Researcher: An arginine on one of the target's helices meets the binder in three ways: through a salt bridge, a hydrogen bond to the backbone, and contact with an isoleucine. The target is a VapC family toxin from a type II toxin-antitoxin system of Actinomycetes, and the binder is an 85-residue minibinder.

The target sequence is MVSFNGPVVYDAGALLAAERGDDRMRALHRRFLLHGISPDVPSPVLTQAWRDGSRQVGLTRLLKGCAVLPTDEEVAKHAGVLLRMSRTCDAVDAIVVATAMKYAATVVTSDPKDLQQISDAAAFHLGLVEV

The starting design is MSTRERIEEILNEAAKKFAKETGLDKRWKVSVYVEEDKEKGLYIAFLRLDGKSGATQYPVLVFKAEELEKAIEIVRKEVERLAAQ

Structure prediction before any mutation:
């Protein structure tokens, strides 16, 4: 039996894909749950996607299977260093990358290019799945 | 042999070829496993790395059967990424 070993982080693009019922995102999320994996959602990523939960049934359903993570001082400072190193300004993307680095996680994203730019600047080869 | 098994065999053989070409096979035994979501007609490819200090497995892409050539290229890029570490 092959077991899934790595933790997973979702960015805002992944959450929005789930909300709109994207088949690729739903298939992937279902497989994580079947393997006993609760994908991590950094709390600032939730801020990017959450507007009116009563109208966001797909997002609300997805979040039941996730662990929403607060961003502590260590991750926040690391994200700031990543922004300096990459010469970029998207704090949430940097928090996603810093979180993934801390937990050796694969990131599910709708736009891997921005995350890859940040991780490349840190000489870290980030695992990415595009949805 | 099922479509899932055929896809898995193709991606697995490609990944081993790319690992040999890049030298990644000197550090890791590289395998690909594929799971199917029959309801959606989708496949999820996982890359597995077995080395001296342990094993890891993680998803690389979600795709339809008709996107197999794109899946092969994504697997190539991932093997190249690992080899550069």
């Amino acid at each position: 039996m092959v077991s899934f070993n790595g933790p997973v982080v979702y960015d805002a693009g992944a959450l929005l894909a789930a909300e709109r019922g994207d088949d690729r995102m739903r298939a992937l999320h279902r497989r994580f749950l079947l393997h006993g994996i609760s994908p991590d959602v950094p709390s600032p990523v939730l801020t990017q996607a959450w507007r009116d939960g009563s109208r966001q049934v797909g997002l609300t359903r997805l979040l039941k299977g996730c662990a929403v993570l607060p961003t502590d001082e260590e991750v926040a400072k690391h994200a700031g260093v990543l922004l300096r190193m990459s010469r970029t300004c998207d704090a949430v993307d940097a928090i996603v990358v810093a979180t993934a680095m801390k937990y050796a996680a694969t990131v599910v994203t709708s736009d891997p290019k921005d995350l890859q730019q940040i991780s490349d600047a840190a000489a870290f080869h980030l695992g990415l799945v595009e949805v | 042999m099922s479509t899932r098994e055929r896809i898995e065999e193709i991606l697995n053989e490609a990944a081993k070829k790319f690992a040999k070409e890049t030298g990644l096979d000197k550090r890791w035994k590289v395998s690909v496993y594929v799971e199917e979501d029959k309801e959606k007609g989708l496949y999820i490819a996982f890359l597995r790395l077995d080395g001296k200090s342990g094993a890891t497995q993680y998803p690389v892409l979600v795709f339809k059967a008709e996107e197999l050539e794109k899946a092969i290229e994504i697997v190539r890029k991932e093997v190249e990424r690992l080899a550069a570490q």

How do they fit together?

Modeller: Every structure and outcome here is computed, and none is measured. That arginine is Arg31. The binder's strands and loops lie against it and the target's nearby Arg24, Leu28 and Arg30. The strands also reach the target's Val2 and Phe4, while the binder's second helix meets target His125. Each step is compared with the best design so far, the reference.

Researcher: What does Val62Met do in the binder's third strand?

Modeller: Predicted binding is far weaker. Valine rests against the target's Arg24 and Leu28, and its backbone hydrogen-bonds to Arg24. With methionine, the binder cannot be placed reliably, perhaps because the longer chain does not fit where a compact, branched one does.

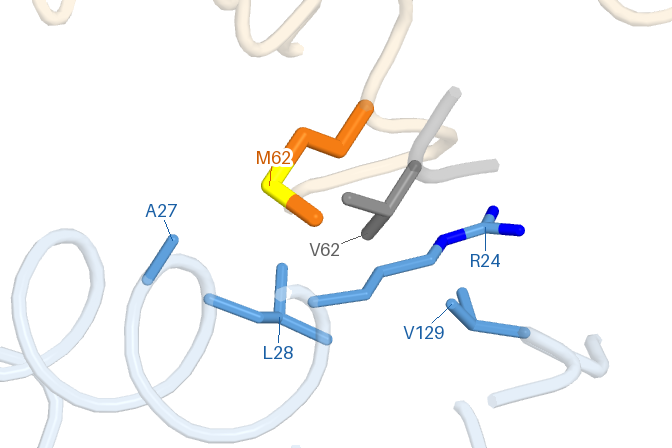
Val62Met beside target Arg24, Ala27, Leu28 and Val129, with the old side chain gray, the new one orange and target residues blue. The close-ups each come from a single predicted structure, whose polar contacts are dashed; a bond that most other predictions lack is treated as absent in the text.

Researcher: And Ile44Asp, in the second strand?

Modeller: It ranks far worse. Isoleucine lies against target Arg31, and aspartate leaves no dependable model of the complex. An acid near arginine may sound attractive, but arginine also has a hydrocarbon stem, and this position probably needs nonpolar contact.

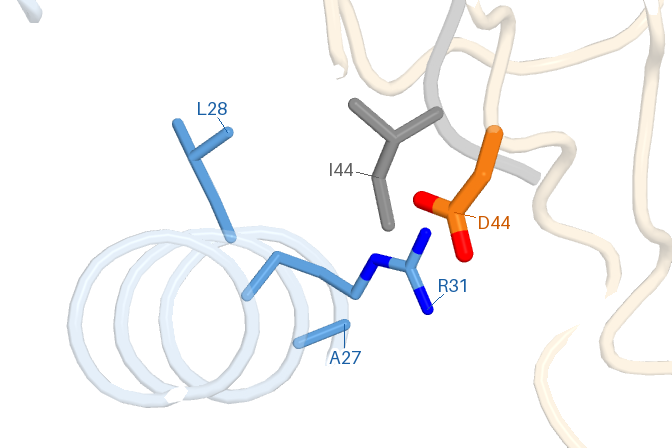
Ile44Asp with target Ala27, Leu28 and Arg31.

Researcher: What about Pro59Asp, in the third strand?

Modeller: Predicted binding is much weaker. Proline nestles among the target's Phe4, Phe32 and Val129, whereas the variant has no convincing bound arrangement. Burying a charge in that hydrophobic cluster would likely strip away its water without offering a partner in return.

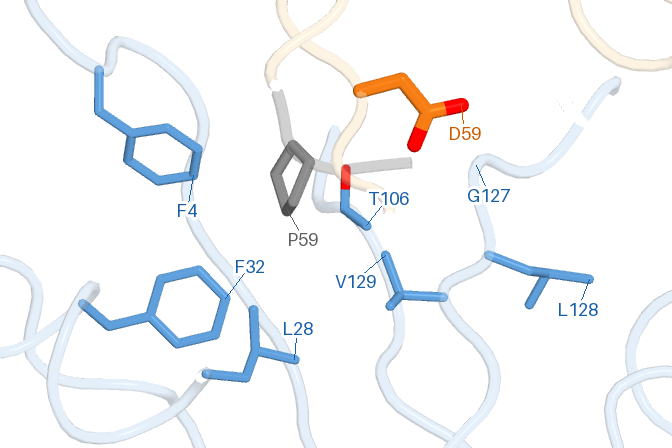
Pro59Asp laid onto the earlier design's pose, with target residues including Phe4, Phe32 and Val129.

Researcher: How does Lys40His fare, in the loop between the first two strands?

Modeller: It ranks better and becomes the reference. Lysine forms a salt bridge with target Asp23 but sits near the like charge of target Arg26. Histidine touches both, and binder Glu78 gains a hydrogen bond to target His125. Since histidine is mostly neutral, relief from repulsion plausibly outweighs the lost salt bridge.

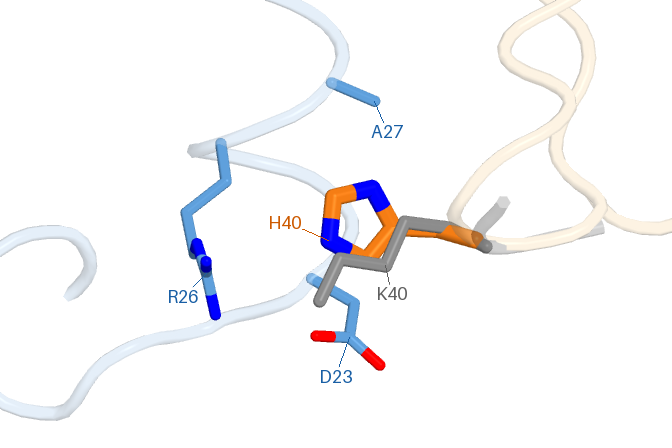
Lys40His near target Asp23, Arg26 and Ala27.

Researcher: What happens with Ala55Tyr in the third strand plus Glu78His in the second helix?

Modeller: The pair ranks worse. Ala55 has no consistent contact in this reference, while Tyr55 hydrogen-bonds through its backbone to target Asn5. His78 only grazes the target's His125 and Leu128, and the hydrogen bonds from binder Glu78 and Arg81 to His125 both disappear. Those losses may outweigh the gains near the target's N-terminus, but neither substitution can be blamed alone.

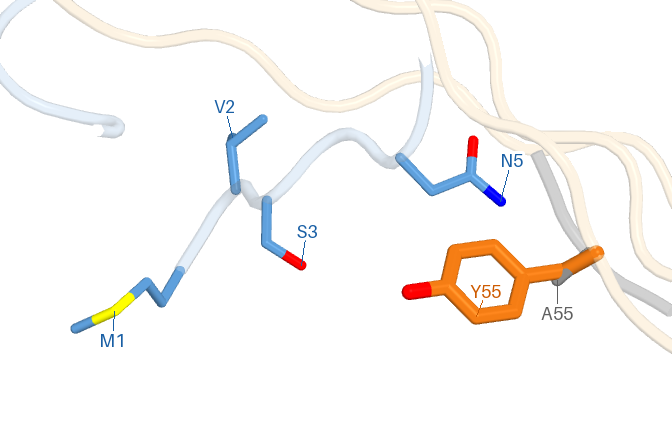
Ala55Tyr with target Met1, Val2, Ser3 and Asn5.

Researcher: And Tyr33Val in the first strand, together with His40Asp in the loop?

Modeller: Predicted binding is stronger, and both are carried forward. Neither residue at position 33 makes a steady contact in this comparison. Asp40 still touches target Asp23 and adds salt bridges to target Arg26 and Arg30. Binder Glu39 also settles against Arg30, though Ile44 loses contact with target Arg31. Matching the arginines' charge is a likely explanation, but this step does not separate the two substitutions.

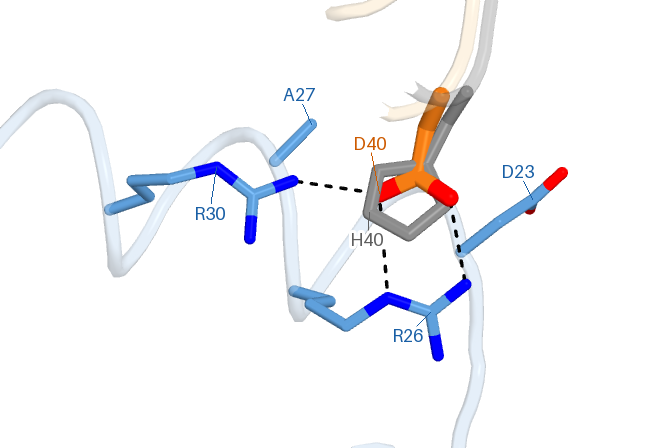
His40Asp among target Asp23, Arg26, Ala27 and Arg30.

Researcher: What comes of Gln57Ser, in the third strand?

Modeller: It ranks better, giving a new reference. Glutamine leans on target Phe4, whereas serine hydrogen-bonds to the backbone of target Ser3. Binder Glu35 gains contacts with the target's Met1 and Val2, and Ile44 regains Arg31, although Val62 loses target Leu28. A shorter side chain may let the target's N-terminal segment lie closer.

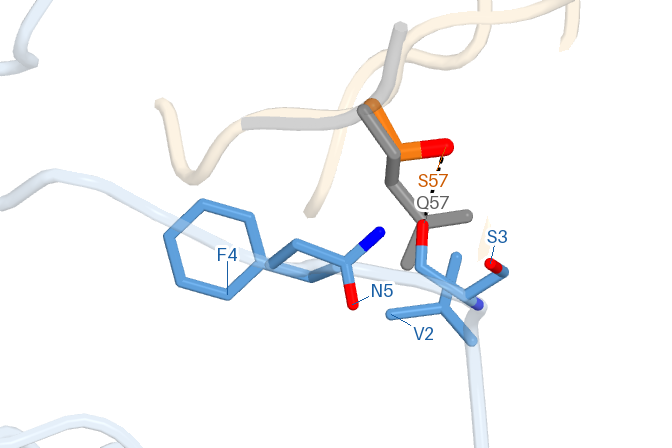
Gln57Ser alongside target Val2, Ser3, Phe4 and Asn5.

Researcher: How about Glu36Tyr with Ile44Trp, in the first and second strands?

Modeller: That ranks far worse. In the reference, Glu36's backbone hydrogen-bonds to target Arg31, and Ile44 fits against target Leu28 and Arg31. The variant's placement is too uncertain to read contacts from. Tryptophan may be too bulky there, although the tyrosine could also contribute.

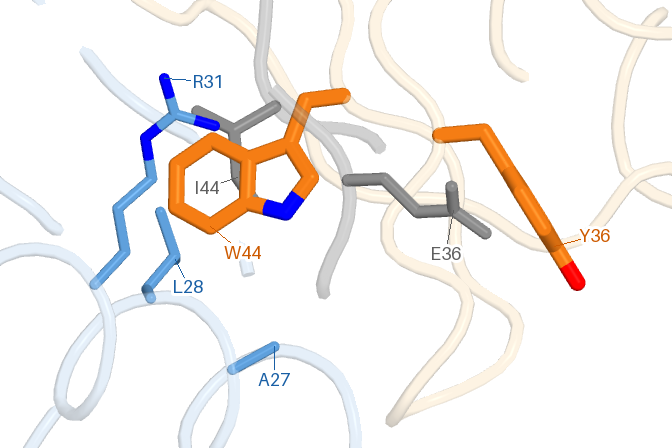
Ile44Trp and Glu36Tyr with target Ala27, Leu28 and Arg31.

Researcher: What does Val60Lys do in the third strand?

Modeller: Predicted binding is far weaker. Valine only brushes the target's Leu128 and Val129. Lysine adds a hydrogen bond to the Leu128 backbone, but binder Glu35, Ile44 and Pro59 lose their respective contacts with target Met1, Leu28 and Thr106. One hydrogen bond probably cannot pay for placing a charge beside nonpolar residues.

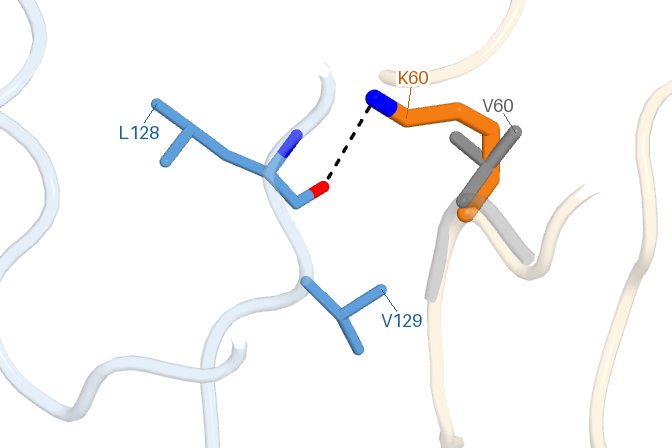
Val60Lys beside target Leu128 and Val129.

Researcher: And Pro59Leu in that strand, with Leu82Ser in the second helix?

Modeller: Together they rank worse. Proline's contacts with target Phe4, Phe32, Thr106 and Val129 give way to leucine's faint touch on Leu128, and the binder shifts on the target. Ser82 keeps the contact with target His125 and adds a hydrogen bond. Given the aspartate result, proline's compact ring may matter as well as its nonpolar character, though the serine's share is unknown.

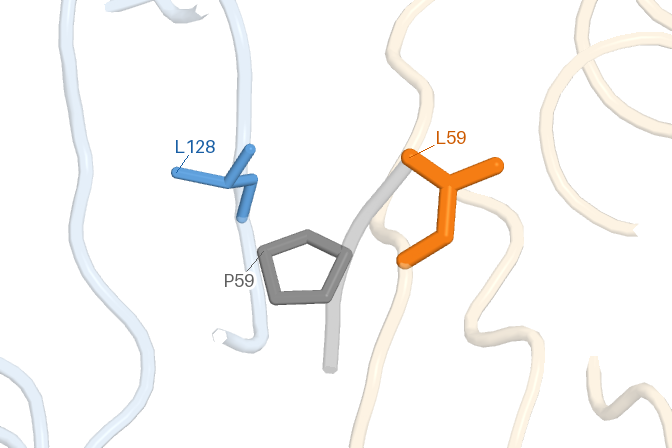
Pro59Leu near target Leu128, with the old binder laid onto the new pose.

Researcher: How does Phe46Met compare, in the second strand?

Modeller: Predicted binding is weaker. Phenylalanine spans the target's Val2, Phe4 and Arg31, while methionine reaches only Phe4. Binder Glu35 also lets go of target Met1 and Val2, and Glu36 loses its backbone bond to Arg31. The broad ring seems to support this region better than a flexible chain.

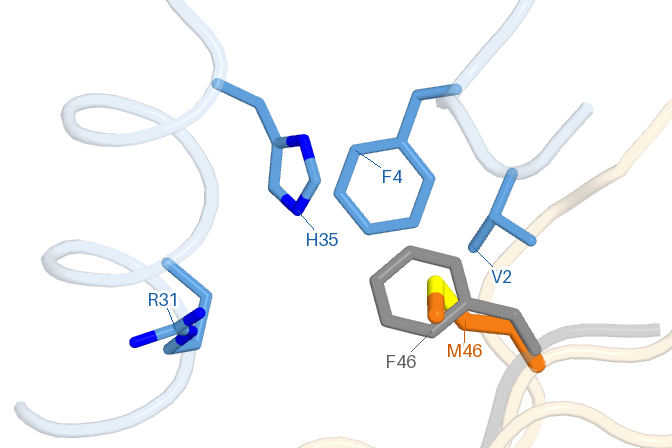
Phe46Met with target Val2, Phe4, Arg31 and His35.

Researcher: What about Ser57Ala, back in the third strand?

Modeller: It ranks about the same, so serine stays. Alanine gives up the hydrogen bond to target Ser3 and merely skims Val2, Ser3 and Phe4. This suggests that serine's advantage over glutamine owes more to its small size than to its hydroxyl.

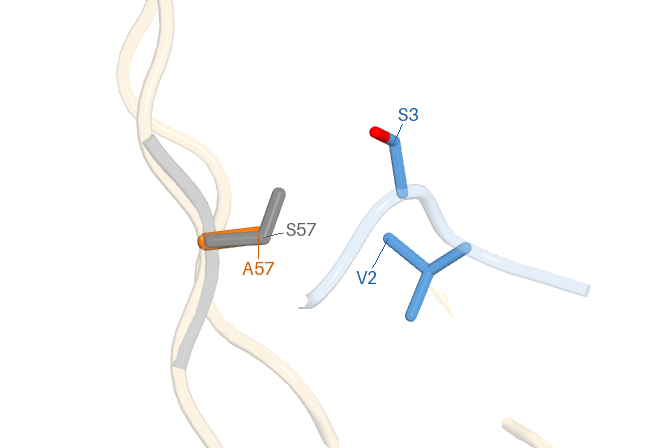
Ser57Ala next to target Val2 and Ser3.

Researcher: And Val60Tyr, along the same strand?

Modeller: Predicted binding is essentially unchanged. Like valine, tyrosine makes only glancing contact with target Leu128 and Val129. Elsewhere, binder Arg81 gains contact with target Gln116. There appears to be room for a ring, but little for it to grip.

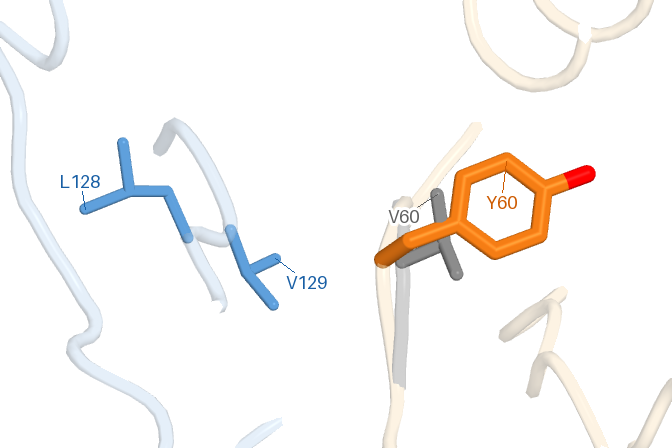
Val60Tyr with target Leu128 and Val129.

Researcher: What does Val60Ile give?

Modeller: It ranks level with the reference, which keeps valine. Contact with target Leu128 and Val129 remains marginal. With both isoleucine and tyrosine tolerated, lysine's problem looks more like charge than size.

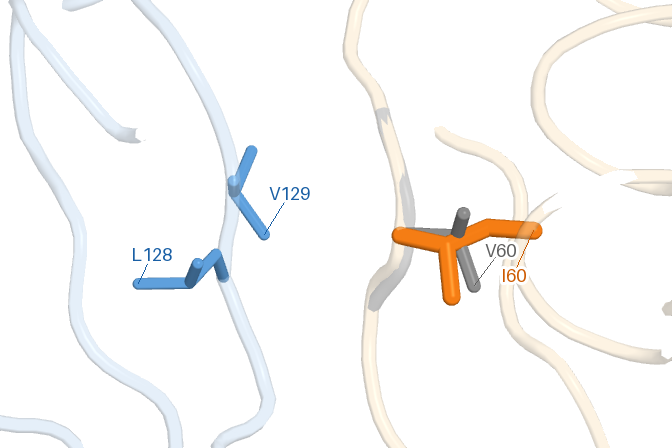
Val60Ile near target Leu128 and Val129.

Researcher: How do Lys64His, in the loop after the third strand, and Glu78Lys, in the second helix, fare together?

Modeller: The ranking hardly moves, and neither is kept. His64 removes a positive charge near target Arg24 and hydrogen-bonds to target Asp23. Position 78 trades its hydrogen bond to target His125 for one to the Leu128 backbone. Binder Arg81 leaves the target's His125 and Leu126 for a salt bridge with Asp120. These changes may cancel, or each may matter little.

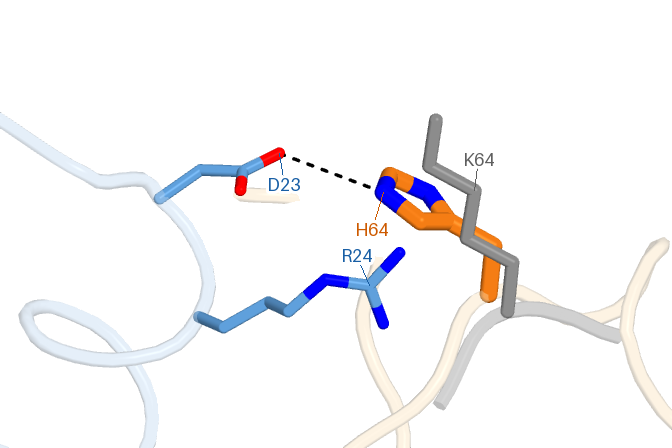
Lys64His beside target Asp23 and Arg24.

Researcher: What about Arg81Asn, in the second helix?

Modeller: Predicted binding stays about the same, and the reference stands. Arginine lies against target His125 and hydrogen-bonds to the Leu126 backbone, while asparagine scarcely reaches Gln116 and His125. The arginine's contacts therefore seem dispensable.

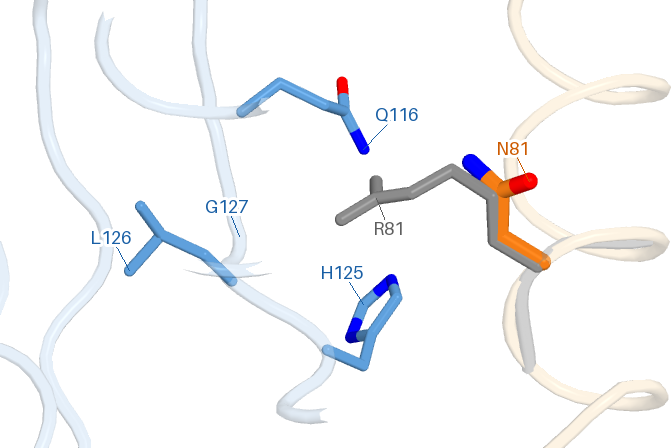
Arg81Asn with target Gln116, His125, Leu126 and Gly127.

Researcher: And Glu78Phe with Leu82Tyr, both in that helix?

Modeller: This step ranks worse. Both original residues contact target His125, but Phe78 only grazes target Gly127 and Leu128, and Tyr82 finds no lasting partner. Binder Val33 and Glu35 also lose contacts at the target's N-terminus. The rings may fit poorly here, though their separate effects are unresolved.

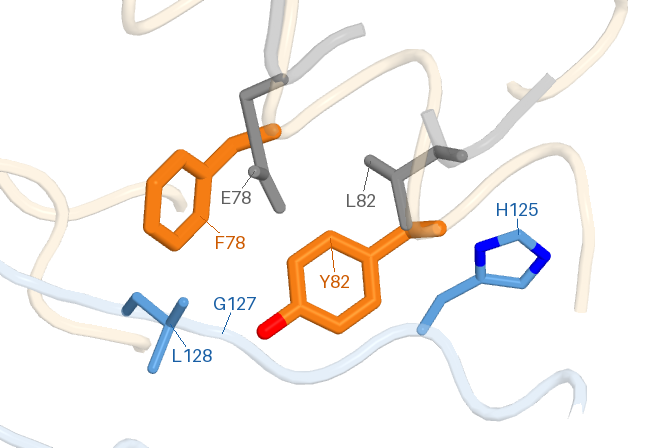
Glu78Phe and Leu82Tyr near target His125, Gly127 and Leu128.

Researcher: Which design ranks best overall?

Modeller: The one carrying Tyr33Val, Lys40Asp and Gln57Ser relative to the start. It ranks far better than the starting design, and its interface is predicted with confidence.

Its sequence is MSTRERIEEILNEAAKKFAKETGLDKRWKVSVVVEEDKEDGLYIAFLRLDGKSGATSYPVLVFKAEELEKAIEIVRKEVERLAAQ

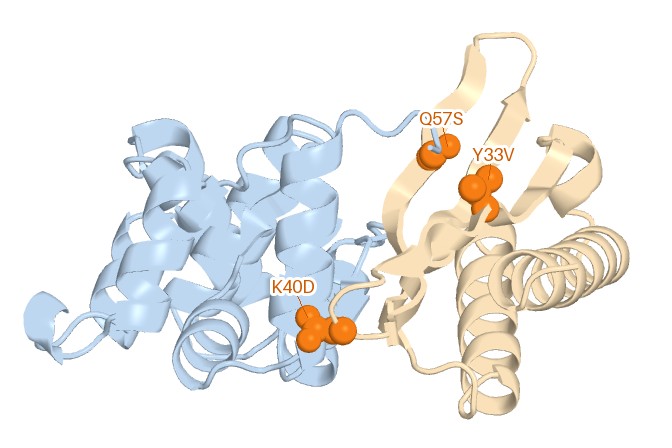
The whole final complex, with the target pale blue, the binder pale orange and side chains that differ from the start as orange spheres.

Researcher: What does this target want from a binder?

Modeller: The predictions favor a closely fitted nonpolar center on the binder's strands: Pro59 against the target's Phe4, Phe32 and Val129, Ile44 against its Leu28 and Arg31, aromatic Phe46 across its Val2, Phe4 and Arg31, and compact Val62 by its Arg24. Around that center they favor acids facing the target's arginines, with binder Glu35 meeting Arg31, Asp37 and Glu39 meeting Arg30, and Asp40 meeting Arg26 and Arg30. Binder position 57 does best small, as serine or alanine, while position 60 accepts valine, isoleucine or tyrosine, and position 81 tolerates asparagine.

They disfavor aspartate at binder positions 44 and 59, lysine at 40 and 60, and methionine at 46 and 62. Tryptophan at 44, leucine at 59, and phenylalanine at 78 with tyrosine at 82 also look best avoided, though that evidence comes only from paired substitutions.